# Tuning a minibinder against sarcosine oxidase subunit gamma

The target was sarcosine oxidase subunit gamma from Halomonas.

Target sequence: MAEGITTQARAIQVQACQQRQSALAGIETRTHPRVRISASQPSAMLSVQGVDDAAALASLGNHRALLWTGPARRMVVAEHESPQALAAALADLPEDVMVTDVSHAWCRLILEGSGAHELLQSGIGLDLSPAVWPVGHSTSTAFREVQVLLHATGPDRFDLYTFRSVALCLWQWLDDGAAGL

Starting binder: SLSVSEDDLDPDKAEIFRPGGKKAKDFDAEDILDDPDLKARRIGDLWVLKFKDDGDTYKLVAPARQ

Folding the sequences together gives this model.
């Protein structure tokens, strides 16, 4: 009985999130006793593929985040540059590096607080302990059924990127989970 | 890289960037696009073109026409 109710509620939640393809623009910060959840969209996000060389990527400067998304694949995140400005900077990469503007395709959530690790661990199958997942580390993984790019940005702080179409669903799952810490 | 013209992008929506990434406002995109040898790189829905002025390399960025 409890399992059927939980499964049905989850299915309804997923359906609602899939039908709501809006950005997180209207989402207010949620403050729970152990974790704070906020939405914060960067100014630009561009994907680069076909580059392994850390020195080539270091030329992008330290004012941008460089997220690991797979072998020879990164997402470059700019907080204060337009997609046009970031594209201009990335056009200096070798022409066989594929660059794609994904700024409109991804949304970002920020989790902060003593409960952030526990909340993420409830939906992510990776070991997220600080010894394995130091600040600065990033990967592509899943929170339940939703793909996320996970970036450790402080001792108790994580940035989660997900596709625009499922971002509200992820937010609702995180908000519900935060309430149960 | 590809050759592009005003048929491929909207010069009214072009932005031009100096070395180092700050916007440059001293150029007319239509004049830049008159160069038949100008090569472009497609990034998403954007064209990015490099051109030189007084020894510096600039970039013109504009949305591709739909």
């Amino acid at each position: 009985m409890a399992e059927g109710i939980t499964t049905q509620a989850r299915a309804i939640q997923v359906q609602a999130c899939q039908q709501r393809q809006s950005a997180l623009a209207g989402i207010e910060t949620r403050t729970h006793p152990r974790v704070r959840i906020s939405a914060s969209q960067p100014s630009a996000m561009l994907s680069v593929q076909g580059v392994d060389d850390a020195a080539a990527l270091a030329s992008l400067g330290n004012h941008r985040a460089l997220l690991w998304t797979g072998p020879a694949r990164r997402m470059v995140v700019a907080e204060h540059e337009s997609p046009q400005a970031l594209a201009a900077a990335l056009a200096d990469l070798p022409e066989d590096v594929m660059v794609t503007d994904v700024s409109h395709a991804w949304c970002r959530l920020i989790l902060e607080g003593s409960g952030a690790h526990e909340l993420l661990q409830s939906g992510i199958g990776l070991d997220l302990s600080p010894a394995v997942w130091p600040v600065g580390h990033s990967t592509s993984t899943a929170f339940r059924e939703v793909q996320v790019l996970l970036h450790a940005t402080g001792p108790d702080r994580f940035d989660l990127y997900t596709f625009r179409s499922v971002a509200l669903c992820l937010w609702q799952w995180l908000d519900d989970g935060a309430a149960g810490l | 890289s590809l050759s592009v013209s005003e048929d491929d992008l909207d010069p009214d929506k072009a932005e031009i960037f100096r070395p180092g990434g700050k916007k440059a406002k001293d150029f007319d995109a239509e004049d830049i696009l008159d160069d038949p040898d100008l090569k472009a790189r497609r990034i998403g829905d954007l064209w990015v073109l490099k051109f030189k002025d007084d020894g510096d390399t600039y970039k013109l960025v504009a949305p591709a026409r739909q």

All structures and binding effects here were computed, not measured.

## 1. S1I/R41D

Introducing S1I/R41D gave far looser predicted binding, with no reliable pose. Binder S1 had made a backbone hydrogen bond to target E95, while R41 had hydrogen-bonded to the backbone of target A91, L93, P94 and V97. Aspartate cannot replace arginine's long reach and hydrogen-bond donors, a plausible cause, although the changes were not separated.

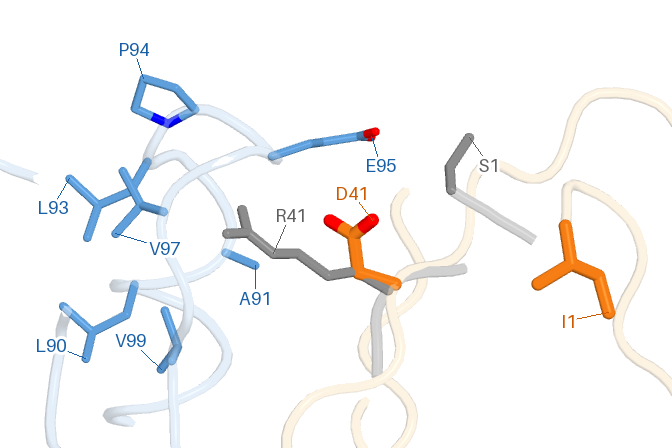
S1I/R41D on the earlier pose near target A91, L93 and E95, with old side chains gray, new ones orange and target residues blue. Dashes in these pictures mark polar contacts in a single prediction; the description keeps to bonds found in a majority of the models.

## 2. E15W/K59E

E15W/K59E was flagged as probably much weaker than the starting design. Binder E15 had rested against target Q84, and K59 had hydrogen-bonded to target A88's backbone and formed a salt bridge with D92. No convincing complex emerged. Glutamate facing D92 would swap attraction for repulsion, though the bulky tryptophan may also have hurt.

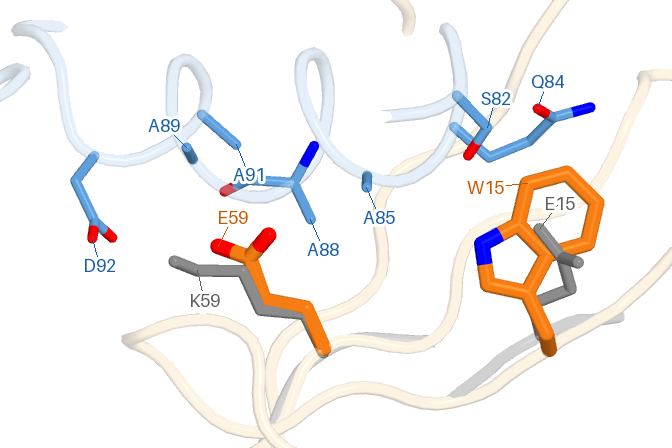
E15W/K59E on the earlier pose, near target Q84, A88 and D92.

## 3. L46H

The binder bearing L46H was predicted to engage the target far less tightly. Its leucine, on the third strand, had lain against target Q84. With histidine the model could not settle on a pose, perhaps because a polar ring is costly to bury there.

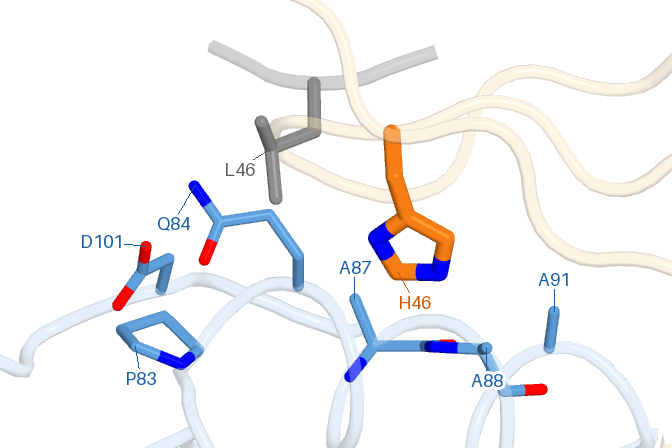
L46H on the earlier pose, near target P83, Q84 and A87.

## 4. G20D

With G20D, we saw tighter predicted binding, and this became the best design so far. Neither residue at this binder loop position touched the target consistently, so contacts do not explain the gain.

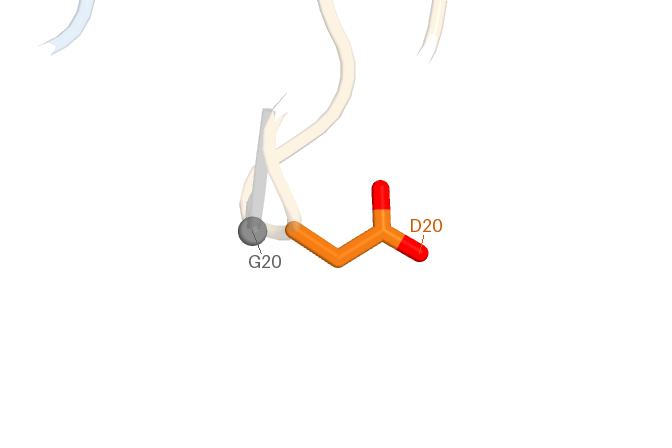
G20D, with no target residue close enough to draw.

## 5. I43L

I43L came out as probably looser than the best design so far. Leucine, on the binder's second strand, kept isoleucine's contacts with target A87, A91 and V99, and binder G44 gained a backbone hydrogen bond to V99. However, binder R41 and V48 stopped packing against A91 and A87, respectively. Moving the side chain's branch point apparently unsettled the neighbors in this background.

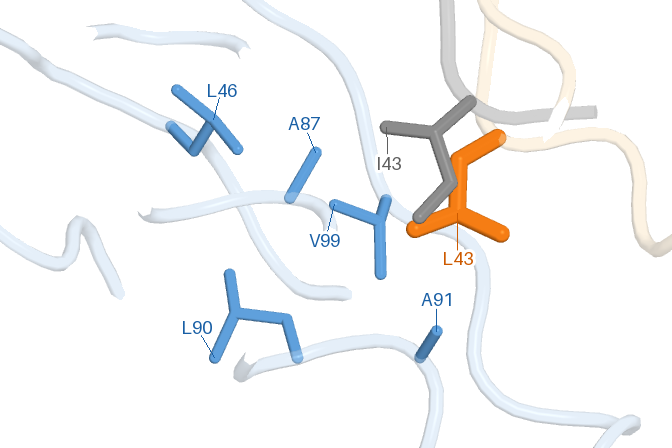
I43L beside target A87, A91 and V99.

## 6. R41E/L46F

The R41E/L46F binder was expected to hold the target much less tightly than the best design so far, and had no dependable pose. Glutamate removed the arginine's hydrogen-bond donors and brought negative charge toward target E95. That could have masked any effect of the larger ring replacing binder L46 beside target Q84.

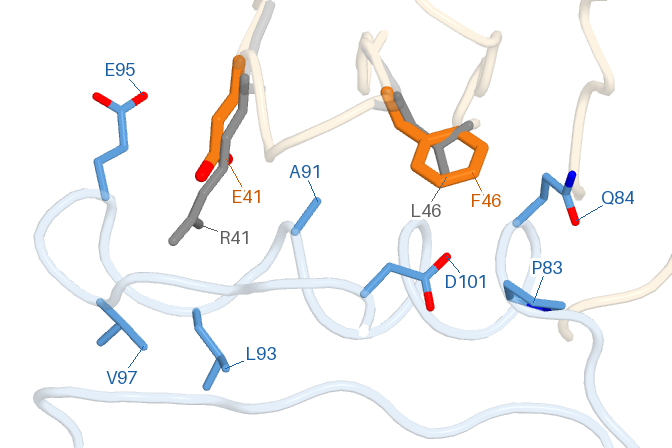
R41E/L46F on the earlier pose, near target Q84, A91 and E95.

## 7. F17E/V61H

When F17E/V61H went in, predicted binding fell sharply and the pose became uncertain. Binder F17 had covered Q84, A85 and A88 on the target helix, and V61 had met Q84 and A88. Alanines offer polar side chains nothing to pair with, so either change could have hurt.

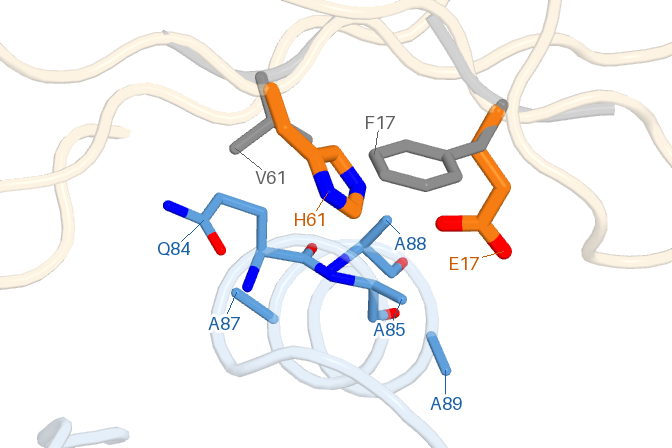
F17E/V61H on the earlier pose, near target Q84, A85 and A88.

## 8. E15M/I43K

E15M/I43K registered as probably far weaker than the best design so far, without a trustworthy pose. Binder E15 had only grazed target Q84, whereas I43 had sat against target A87, A91 and V99. A charge in that greasy patch is the likelier problem, though it was not tested alone.

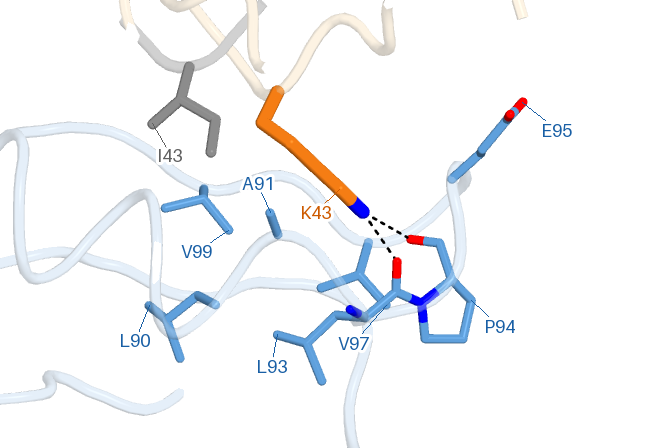
I43K on the earlier pose, near target L90, A91 and V99.

## 9. K59R

The binder carrying K59R was modelled as gripping much less tightly than the best design so far. Arginine kept the positive charge, yet no credible pose remained. Lysine had reached both target A88's backbone and D92, which suggests that the size and shape of its tip mattered as well as its charge.

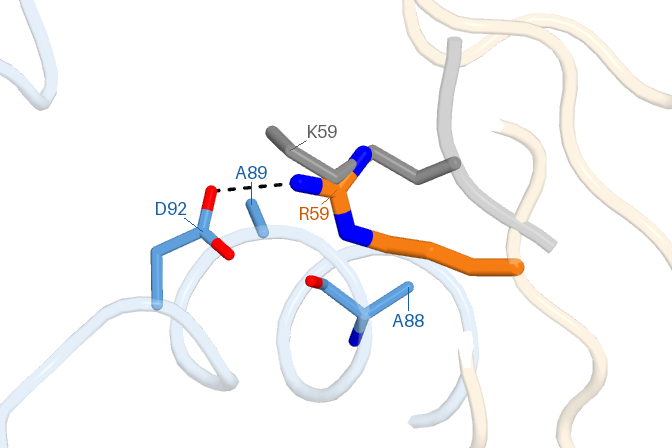
K59R near target A88, A89 and D92.

## 10. L46S/K59Y

Introducing L46S/K59Y loosened predicted binding greatly. Serine only brushed target Q84, where leucine had packed. Tyrosine lay against target A88, A91 and D92 and hydrogen-bonded to D92, but lysine's salt bridge and bond to A88 were gone.

Binder G44 gained a backbone hydrogen bond to target V99, while R41 lost its packing on A91 and binder D45 came near the like-charged target D101. The new contacts apparently did not cover the losses.

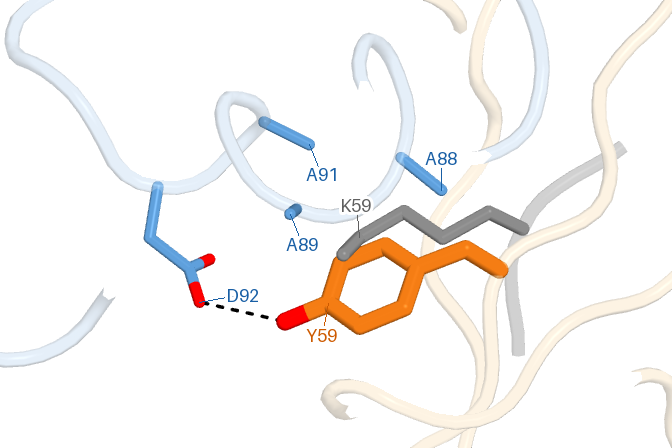
K59Y near target A88, A91 and D92.

## 11. E15Q/R41E

E15Q/R41E was flagged as probably much looser than the best design so far, and could not be placed with confidence. Glutamine was a mild change at a position scarcely touching target Q84. Suspicion therefore falls on losing binder R41's hydrogen bonds, as in variants 1 and 6.

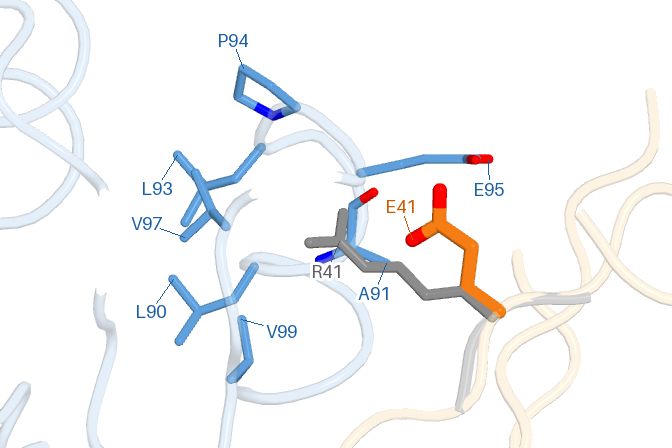
R41E on the earlier pose, near target A91, L93 and E95.

## 12. I43L/L46F

The binder bearing I43L/L46F was predicted to engage more tightly and became the best design so far, retaining G20D. The pose shifted. Where leucine had met target Q84, binder F46 spread across the target's own L46, P83, A87, V99 and D101. Binder L43 now lay against target L90 and V99.

Binder K13 gained a backbone hydrogen bond to target Q84, and E15 hydrogen-bonded to S82 and packed against Q84. In exchange, R41 lost its packing on A91 and its bond to V97, and V48 left A87.

Since I43L alone had hurt, the phenylalanine made the difference, probably by filling a largely hydrophobic patch between the target's helix and sheet. Whether it needed L43 was not established.

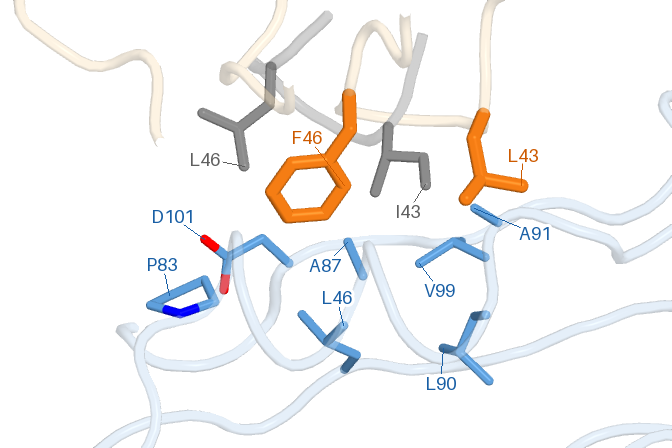
I43L/L46F against target L46, P83, A87, L90 and V99.

## 13. L2I/L38A

With L2I/L38A added, predicted binding tightened, making this the best design so far. Neither binder loop position held a lasting target contact before or after. Elsewhere, binder L43 picked up target A87 and K59 showed a salt bridge to D92. Any effect was presumably indirect, and neither change can take sole credit.

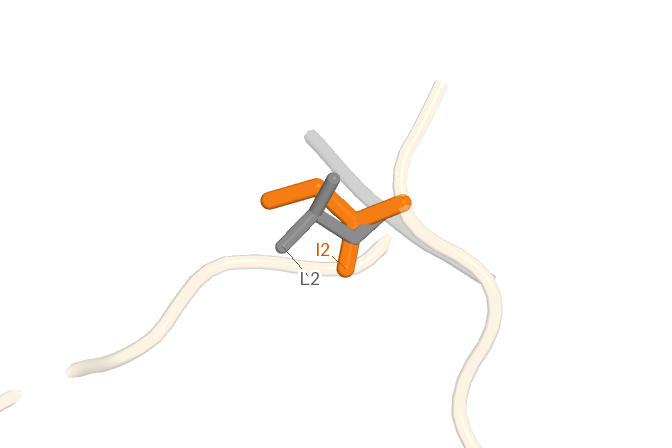
L2I, with no target residue close enough to draw.

## 14. K50L/P63A

K50L/P63A looked probably far weaker than the best design so far, and its pose was unresolved. Binder K50 had formed a salt bridge with target D92, and P63 had rested on Q84. Leucine cannot pair with a charge and alanine offers less surface, so both are plausible contributors.

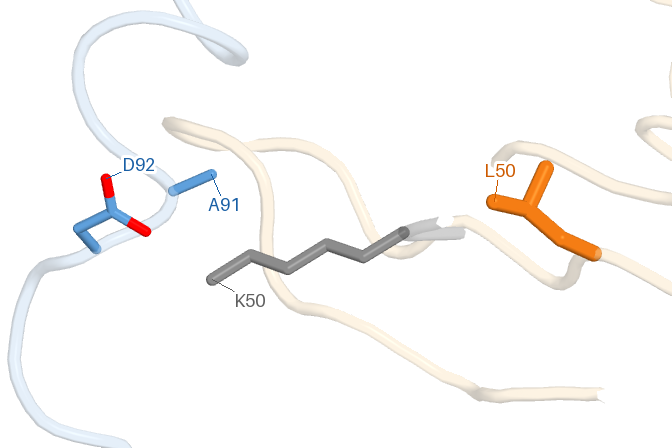
K50L on the earlier pose, near target A91 and D92.

## 15. K59N

The K59N binder was computed to bind far less tightly than the best design so far. Lysine had linked target A88, A91 and D92. Asparagine, shorter and neutral, merely skimmed target Q49 and M98 in a different pose, suggesting that lysine had helped fix the binder's position.

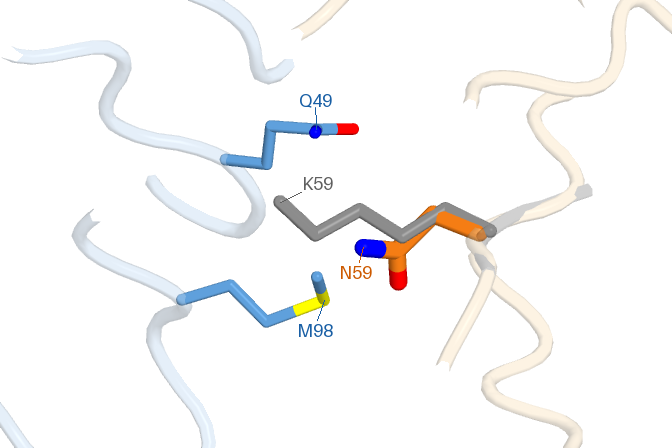
K59N near target Q49 and M98, with the old binder laid onto the new pose.

## 16. E15Y/K59Y

Introducing E15Y/K59Y gave much weaker predicted binding than the best design so far. Binder Y15 covered target Q84, A85 and A88 but gave up the hydrogen bond to S82, and Y59 hardly reached D92. Binder F46 gained Q84, while L43 lost A87 and V48 lost A91. Added aromatic surface apparently could not replace the polar anchors.

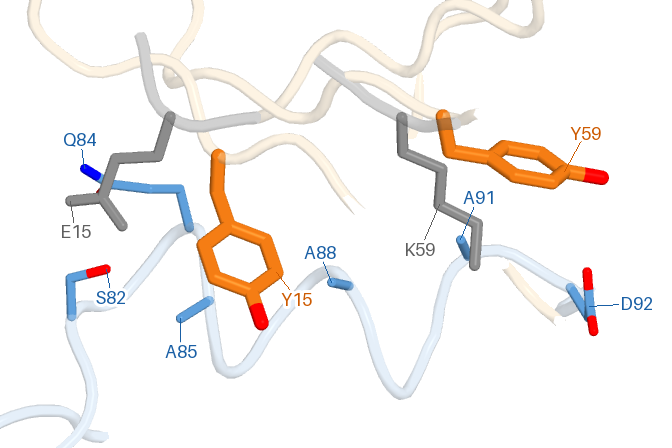
E15Y/K59Y near target S82, Q84, A88 and D92.

## 17. F17I/K59I

F17I/K59I was flagged as probably far looser than the best design so far. The binder adopted another pose, with I17 against target R73 and I59 against Q49 and R73. Both had left the helix that F17 and K59 had held, and either the lost ring or the lost charge could be responsible.

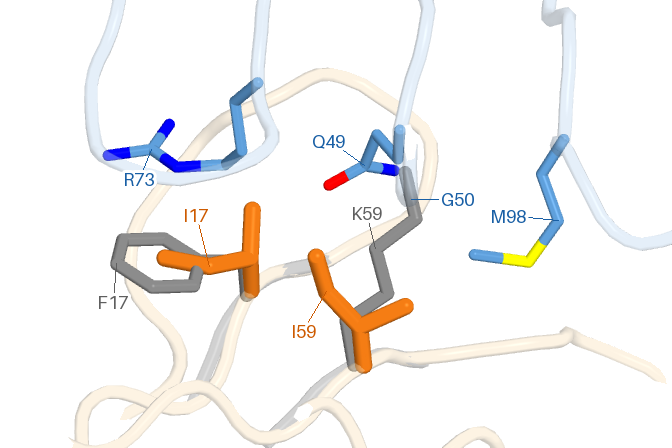
F17I/K59I near target Q49 and R73, with the old binder laid onto the new pose.

## The final design and what the target wants

Variant 13 was the overall best, carrying L2I/G20D/L38A/I43L/L46F. Its predicted binding was far better than the starting design's, with a confidently modelled interface.

Final sequence: SISVSEDDLDPDKAEIFRPDGKKAKDFDAEDILDDPDAKARRLGDFWVLKFKDDGDTYKLVAPARQ

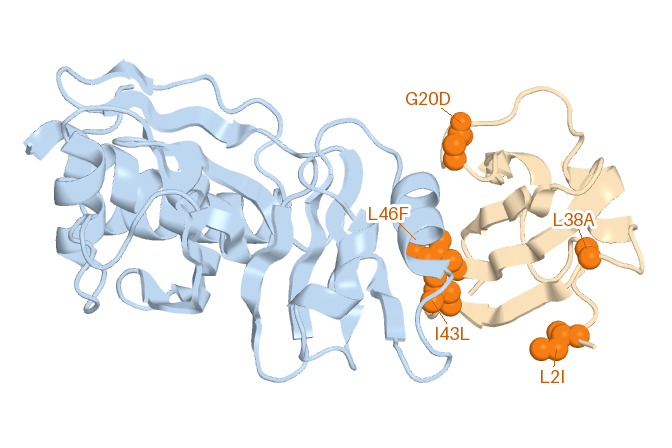
The final complex, with the target pale blue, the binder pale orange and changed side chains as orange spheres.

The predictions favored a binder sheet laid over the target's P83–A91 helix, with a hydrophobic center. That meant phenylalanine at binder position 46 paired with leucine at 43, both reaching target A87 and V99, and F17, V48 and V61 covering the helix's alanines.

Around that center, they favored precise polar contacts. Binder K59 served target A88 and D92, K50 also paired with D92, and R41 donated hydrogen bonds to the backbone of A91 and L93. Binder K13 and E15 held target Q84 and S82, while D45 bonded to the backbone of V99 and D101.

The predictions argued against replacing binder K59, even with arginine. They also disfavored acidic residues at 41 and polar ones at 17, 43, 46 or 61, although among these only L46H was tested alone.